Biochemist: This site on the target, a YwbE family protein, mixes small hydrophobic patches and exposed backbone with charges of both signs. How does a nanobody satisfy them all?

The target is: MDGRHRKEIQPGMAVAIVLKKDQRTGRRTEGIVRDLLTKAPYHSRGIKVRLEDGQVGRVQASAEAGPETAEPAGEPGTENR

The starting nanobody is: QVQLVESGGALVQPGGSLRLSCAASGFTSSIKNMRWYRQAPGKEREWVAGILRSSGHTSYEDSVEGRFTISRDDARNTVYLQMNSLKPEDTAVYYCAAAVRLRPGIYLTYWGQGTQVTVSS

Folding the sequences together gives this model.
């Protein structure tokens, strides 16, 4: 998921966004989607969203790692960033 | 670890109602939201509804808004999907998902096994 397609983003997902103030640096901010603000199905710089904490920016990636319910072995390598 | 178990799927007539449940167990205090998805045969899985844990904010896919209601019971760690005015196109396996924060910026998504809803005369 590259954040450019509206159908791949839903409220409640954890995502990485770029805030307007961070566009030059590309610095990412992670959070939970509250609302999708871009109405078009595609945007080349990423779908604009509002996070639950009120921050607004364009989605660049999922922030959700994808464990399966059928994957019982926990990964010991999941650490802080 | 979080485990999710869906229940309540059944065969119903068009115009009928069903209530799905998703019971969560394990480290449920780390859950940030719970969501419902559905997948019809031969189609991609689609998001249906979600509820954020902190604010209680609910959201719905356009085709179900006004007919479906997501709610939760925090004491039971359970999320419900009340489905009214059911249509044949609502026929699908319904999945519950939960986003769990391991640490700042790192989230895992846990999935249930699904429950079948069939809307047919």
């Amino acid at each position: 998921m590259d954040g450019r397609h509206r159908k791949e983003i839903q409220p409640g997902m954890a995502v990485a966004i770029v805030l307007k103030k961070d566009q030059r640096t590309g610095r990412r901010t992670e959070g939970i989607v509250r609302d999708l603000l871009t109405k078009a199905p595609y945007h080349s710089r990423g779908i604009k969203v509002r996070l639950e904490d009120g921050q607004v920016g364009r989605v660049q990636a999922s922030a959700e790692a994808g464990p399966e319910t059928a994957e019982p072995a926990g990964e010991p390598g999941t650490e802080n960033r | 670890q979080v485990q999710l178990v869906e229940s309540g799927g059944a065969l119903v007539q068009p115009g009928g109602s069903l209530r799905l449940s998703c019971a969560a167990s394990g480290f449920t205090s780390s859950i940030k939201n719970m969501r419902w998805y559905r997948q019809a045969p031969g189609k991609e899985r689609e998001w249906v509804a979600g509820i954020l844990r902190s604010s209680g904010h609910t959201s719905y896919e356009d085709s179900v808004e006004g007919r479906f209601t997501i709610s939760r019971d925090d004491a039971r760690n359970t999320v419900y999907l009340q489905m009214n005015s059911l249509k044949p196109e609502d026929t699908a396996v319904y999945y519950c998902a939960a986003a769990v924060r391991l640490r700042p910026g790192i989230y895992l998504t846990y999935w249930g096994q699904g429950t079948q809803v069939t809307v047919s005369s």

Structural biologist: Every structure and outcome here is computed, and none is measured. Numbering runs sequentially along each chain, without an antibody scheme. Each round edits the best binder so far, the reference.

Biochemist: If Asn33 to Tyr, Arg103 to Asn and Tyr107 to Lys were the only differences, would binding remain the same?

Structural biologist: No, it is predicted to decrease. In the reference, CDR1's Asn33 hydrogen-bonds to the backbone of target Gly12. In CDR3, Tyr107 covers target Ala14 and Ile32, while Arg103 has no steady partner. The variant cannot be placed reliably, so no single edit takes the blame.

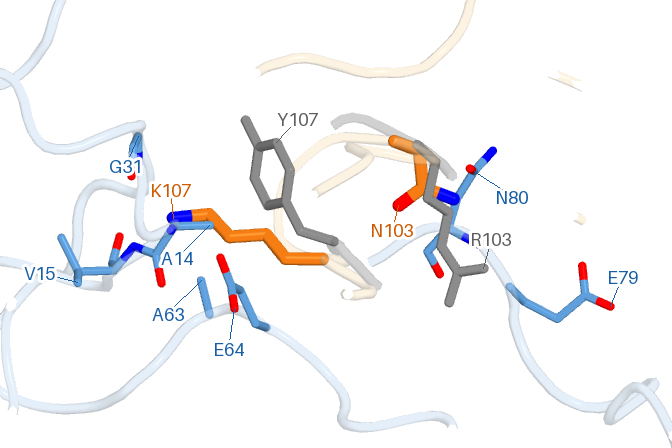
Tyr107 to Lys and Arg103 to Asn on the reference pose, old side chains gray and new orange, with target Ala14, Ala63 and Glu64 blue. These views use one predicted model apiece and draw its polar contacts as dashes; the text counts only contacts that most of the models share.

Biochemist: With Asn33 to Ser, Ser55 to Asp and His57 to Tyr, should we expect improvement?

Structural biologist: Yes, a large one is expected, and this becomes the reference. Ser33 keeps the bond to target Gly12. In CDR2, position 55 trades a backbone hydrogen bond to target Glu52 for a salt bridge with target Arg34, against which Tyr57 rests as histidine did. The charge pairing plausibly helps, but the edits share the credit.

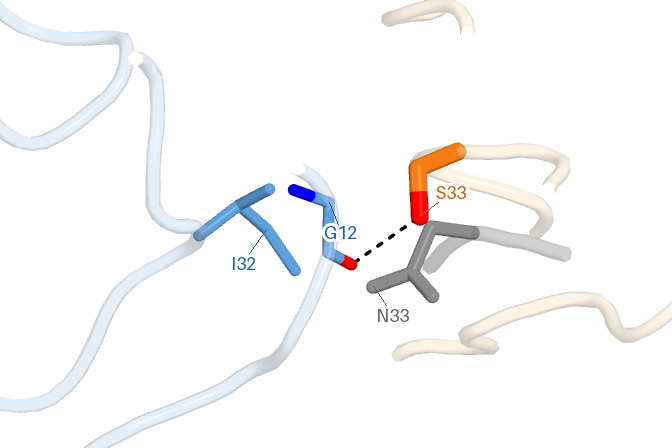
Asn33 to Ser, with target Gly12 and Ile32.

Biochemist: Which way does affinity move with Tyr107 to Leu?

Structural biologist: Downward, in the prediction. Leucine still meets target Ala14 and Ile32, but the binder shifts toward target Glu30, and position 107 gives up target Ala63, Glu64 and Ala65. The larger ring seems better at spanning both patches.

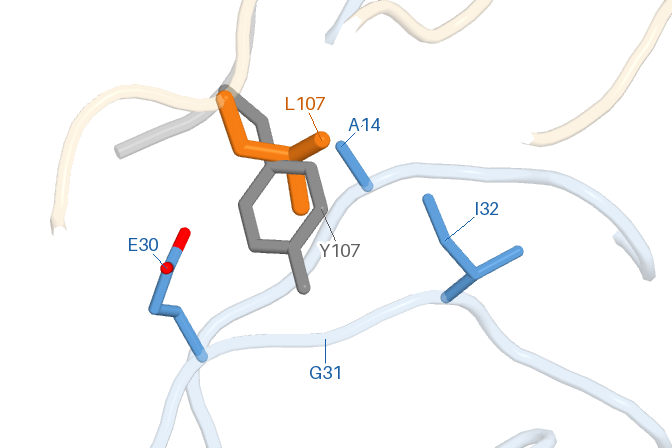
Tyr107 to Leu, overlaid with target Ala14, Glu30 and Ile32.

Biochemist: Does Ile106 to Glu weaken binding?

Structural biologist: No, predicted binding looks unaffected. This CDR3 isoleucine has no steady partner, and glutamate only grazes target Glu30, although the pose moves.

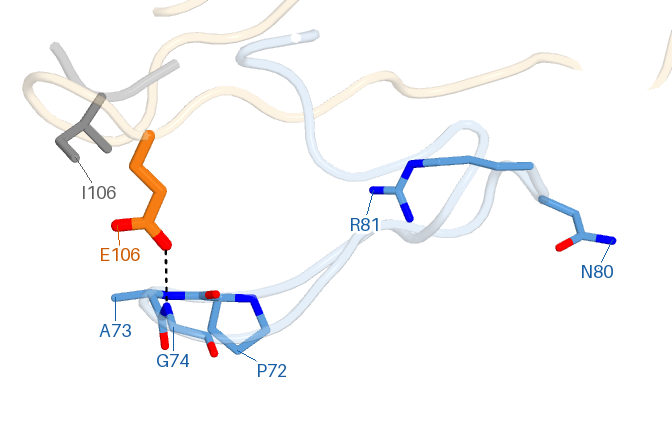
Ile106 to Glu, with target Pro72, Asn80 and Arg81.

Biochemist: What is the expected outcome of Ser33 to Leu, Leu52 to Arg and Tyr57 to Glu?

Structural biologist: Probably much diminished binding, with no dependable pose. Leucine lacks the hydroxyl that serine offers target Gly12, and arginine puts a positive charge where CDR2's Leu52 lay against target Arg34. Either could hurt, though this round cannot separate them from the edit at 57.

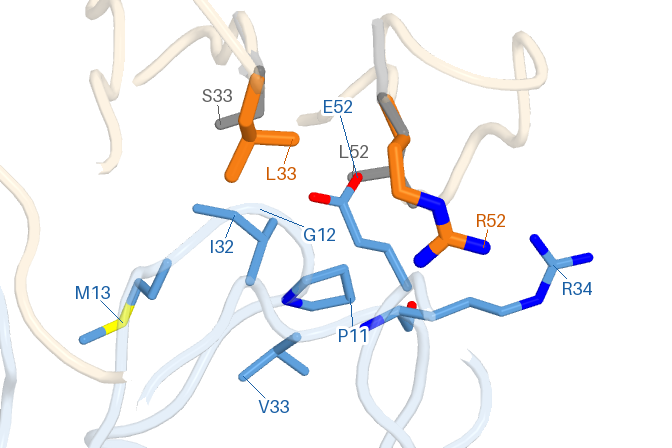
Leu52 to Arg and Ser33 to Leu on the reference pose, with target Gly12 and Arg34.

Biochemist: Quick check on Lys32 to Tyr, Asp55 to Trp and Ile106 to Gln: gain, loss or wash?

Structural biologist: A large predicted loss. The reference has salt bridges from CDR1's Lys32 to target Glu52 and from Asp55 to target Arg34. Neutral aromatics can form neither, a possible cause, but the variant's placement is too uncertain to tell.

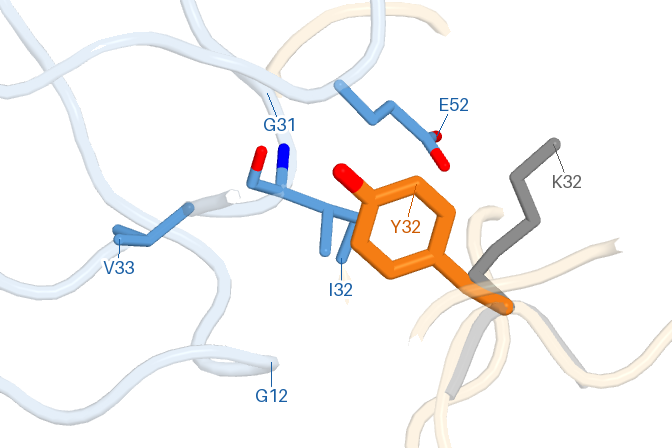
Lys32 to Tyr on the reference pose, with target Ile32 and Glu52.

Biochemist: Would binding stay the same with Lys32 to Arg, Arg35 to Tyr and Gly105 to Ser?

Structural biologist: No, it is predicted to fall sharply. Arg32 keeps the bridge to target Glu52, and CDR3's position 105 still just brushes target Glu30. In CDR1, however, Tyr35 retains target Gly12 while losing target Met13 and the Glu64 salt bridge. The binder shifts, and framework Tyr37 loses its hydrogen bond to target Gln10. Position 35 is a suspect, though not isolated.

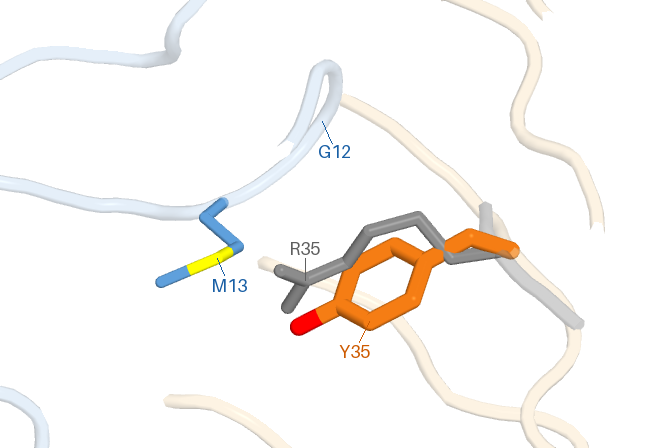
Arg35 to Tyr, overlaid with target Gly12 and Met13.

Biochemist: Should we expect Ile106 to Leu to improve the binder?

Structural biologist: No, expect no meaningful change. Like glutamate, leucine only skims target Glu30, suggesting that this position contributes little.

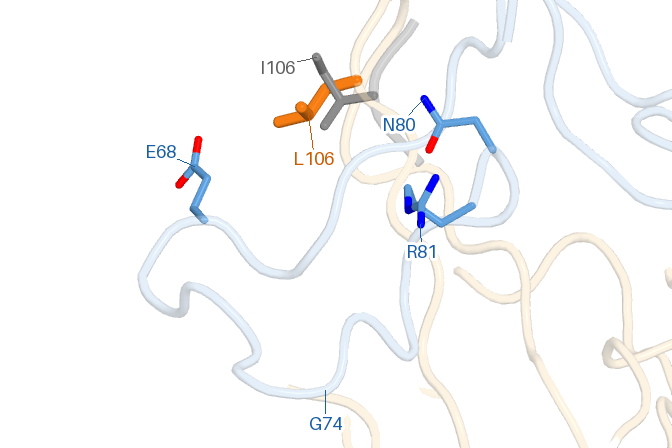
Ile106 to Leu, with target Glu68, Asn80 and Arg81.

Biochemist: Where does affinity go with Ala99 to Arg?

Structural biologist: Steeply downward, by prediction. This CDR3 alanine sits just within reach of target Gly12, Ile32 and Glu64. Arginine might seem a partner for that glutamate, yet no convincing complex emerges. Perhaps the space cannot take so long and charged a side chain.

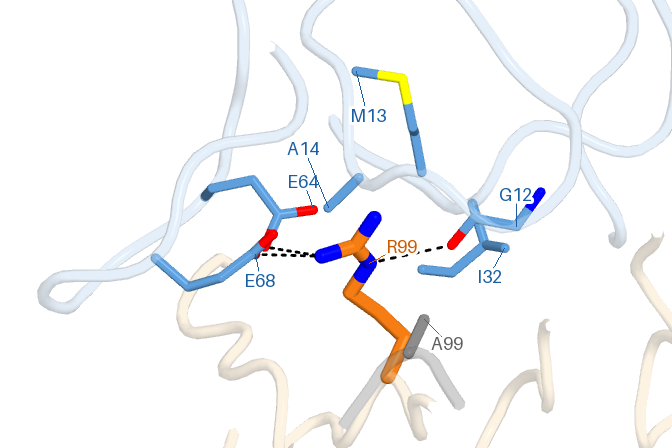
Ala99 to Arg, with target Gly12, Ile32 and Glu64.

Biochemist: Does Ser33 to Gly weaken binding?

Structural biologist: Yes, greatly, as modelled. Position 33's hydrogen bond to target Gly12 disappears, the pose moves, and binder Tyr107 and Thr109 lose their backbone bonds to target Ala65. The hydroxyl appears to anchor the binder, and glycine may also loosen the local backbone.

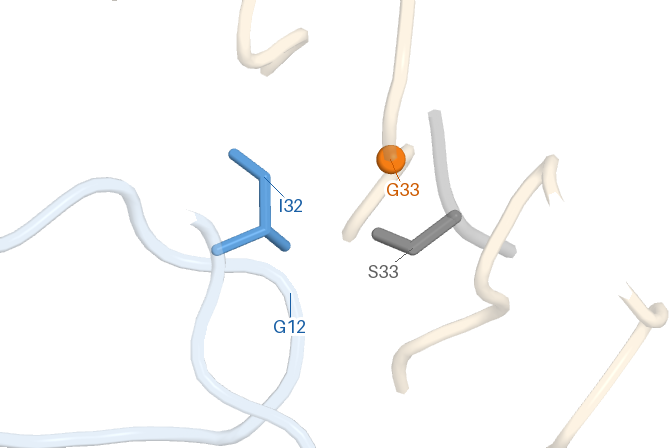
Ser33 to Gly, with target Gly12 and Ile32.

Biochemist: What should we expect from Ser33 to Gln?

Structural biologist: Probably far weaker binding, and no settled pose. Glutamine can donate a hydrogen bond, but is presumably too long for serine's place against target Gly12.

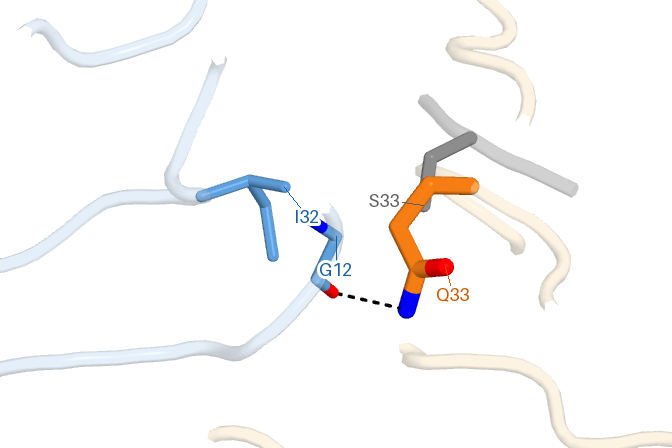
Ser33 to Gln, with target Gly12 and Ile32.

Biochemist: Leu108 to Asp: gain, loss or wash?

Structural biologist: A predicted wash. This CDR3 residue stops touching target Ala65, and neighboring Thr109 loses its backbone bond there. Both contacts seem dispensable.

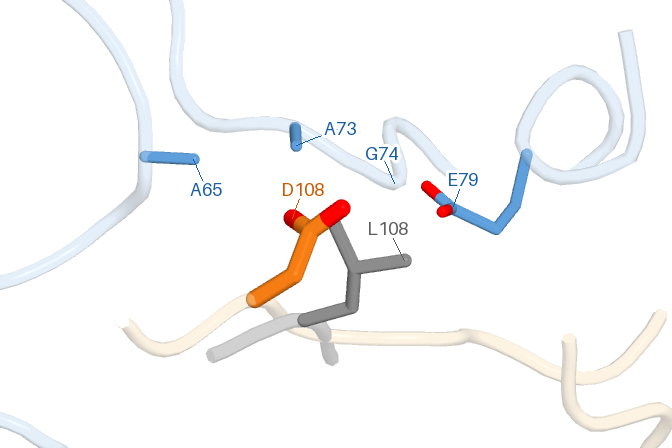
Leu108 to Asp, with target Ala65 and Ala73.

Biochemist: If Arg35 to Gln, Ser59 to Asp and Gly105 to Ser were the only differences, would binding hold?

Structural biologist: No, computed binding drops a long way, leaving no trustworthy pose. Glutamine lacks the reach and charge of Arg35, while aspartate brings a charge to where CDR2's Ser59 meets target Pro11. The individual costs remain unresolved.

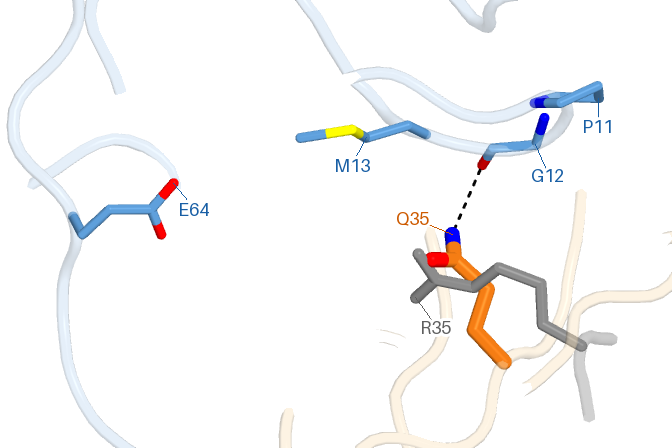
Arg35 to Gln, with target Gly12, Met13 and Glu64.

Biochemist: Would Leu108 to Tyr bring an improvement?

Structural biologist: No, expect much the same binding. Tyrosine leans on target Ala65 just as leucine does, so the ring apparently adds nothing useful.

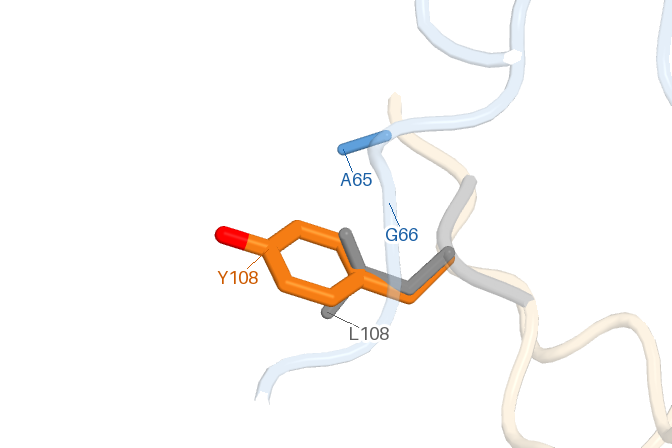
Leu108 to Tyr, overlaid with target Ala65 and Gly66.

Biochemist: Which direction does affinity take with Arg35 to Thr?

Structural biologist: Downward, the prediction says. Arginine lies along target Gly12 and Met13 and pairs with target Glu64, whereas threonine scarcely reaches target Pro11 and Gly12, and the binder shifts. This edit stands alone, so position 35 itself matters, probably through length and perhaps charge.

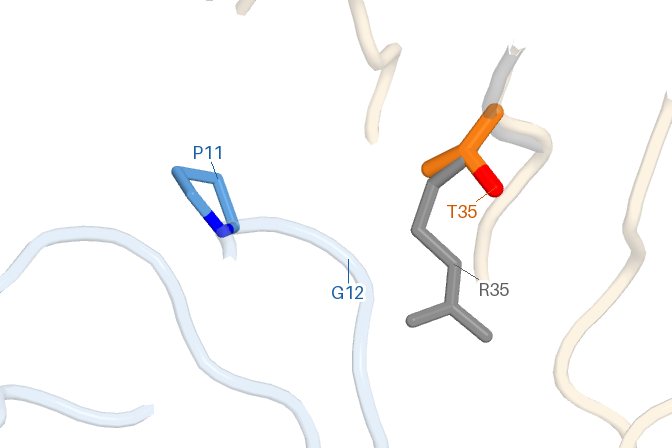
Arg35 to Thr, overlaid with target Pro11 and Gly12.

Biochemist: Does Tyr57 to Asp weaken binding?

Structural biologist: No, modelled binding looks unaffected. The pose adjusts, and packing against target Arg34 gives way to a salt bridge with it. Arginine offers both a flat face and a charge, so the trade may be even. The reference keeps tyrosine.

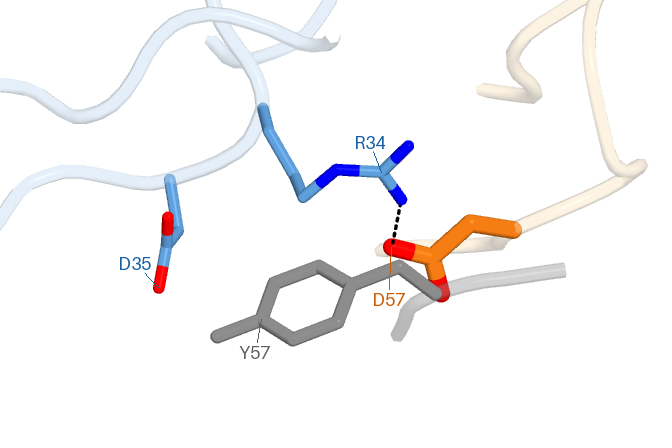
Tyr57 to Asp, with target Arg34 and Asp35.

Biochemist: What is the expected outcome of Ser33 to Arg?

Structural biologist: Probably greatly diminished binding, without a credible pose. As with glutamine, the likely trouble is too much bulk where serine bonds to target Gly12.

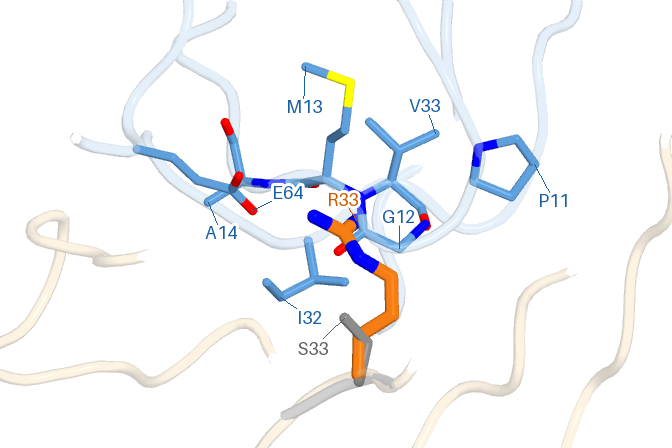
Ser33 to Arg on the reference pose, with target Gly12, Met13 and Ile32.

Biochemist: Ala99 to Leu: gain, loss or wash?

Structural biologist: A predicted gain, making this the reference. Where alanine hardly made contact, leucine nestles against target Ala14, Ile32 and Glu64. Filling this partly hydrophobic space without adding arginine's charge plausibly explains it. The pose shifts and binder Arg35 loses its salt bridge to target Glu64, so that bridge appears not to be essential.

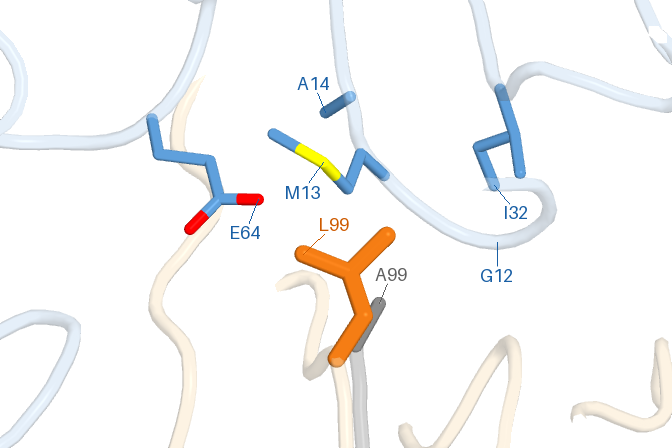
Ala99 to Leu, with target Ala14, Ile32 and Glu64.

Biochemist: Which design comes out best overall?

Structural biologist: The one carrying Asn33 to Ser, Ser55 to Asp, His57 to Tyr and Ala99 to Leu. It is predicted to bind far better than the start, with a confidently modelled interface.

Its sequence is: QVQLVESGGALVQPGGSLRLSCAASGFTSSIKSMRWYRQAPGKEREWVAGILRSDGYTSYEDSVEGRFTISRDDARNTVYLQMNSLKPEDTAVYYCAALVRLRPGIYLTYWGQGTQVTVSS

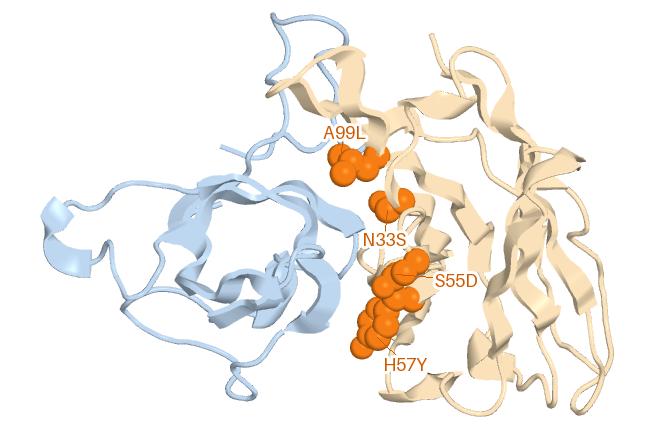
The final complex, target pale blue and binder pale orange, with side chains that differ from the start as orange spheres.

Biochemist: So what does this target want from a binder?

Structural biologist: The predictions favor a small hydrogen-bond donor, serine, at binder position 33 against the backbone of target Gly12, with the long Arg35 beside it. They favor leucine at 99 and tyrosine at 107 over target Ala14 and Ile32. Around target Arg34 they favor Leu52 and Asp55, though neither is tested alone, with tyrosine or aspartate at 57. Binder Tyr37 and Trp47 hold target Gln10, while Ser54 and Thr109 hydrogen-bond to target Glu52 and Glu64 respectively.

Binder positions 106 and 108 tolerate the edits tried. The predictions argue against glycine or bulk at 33, shortening Arg35, arginine at 99, and exchanging the ring at 107 for leucine.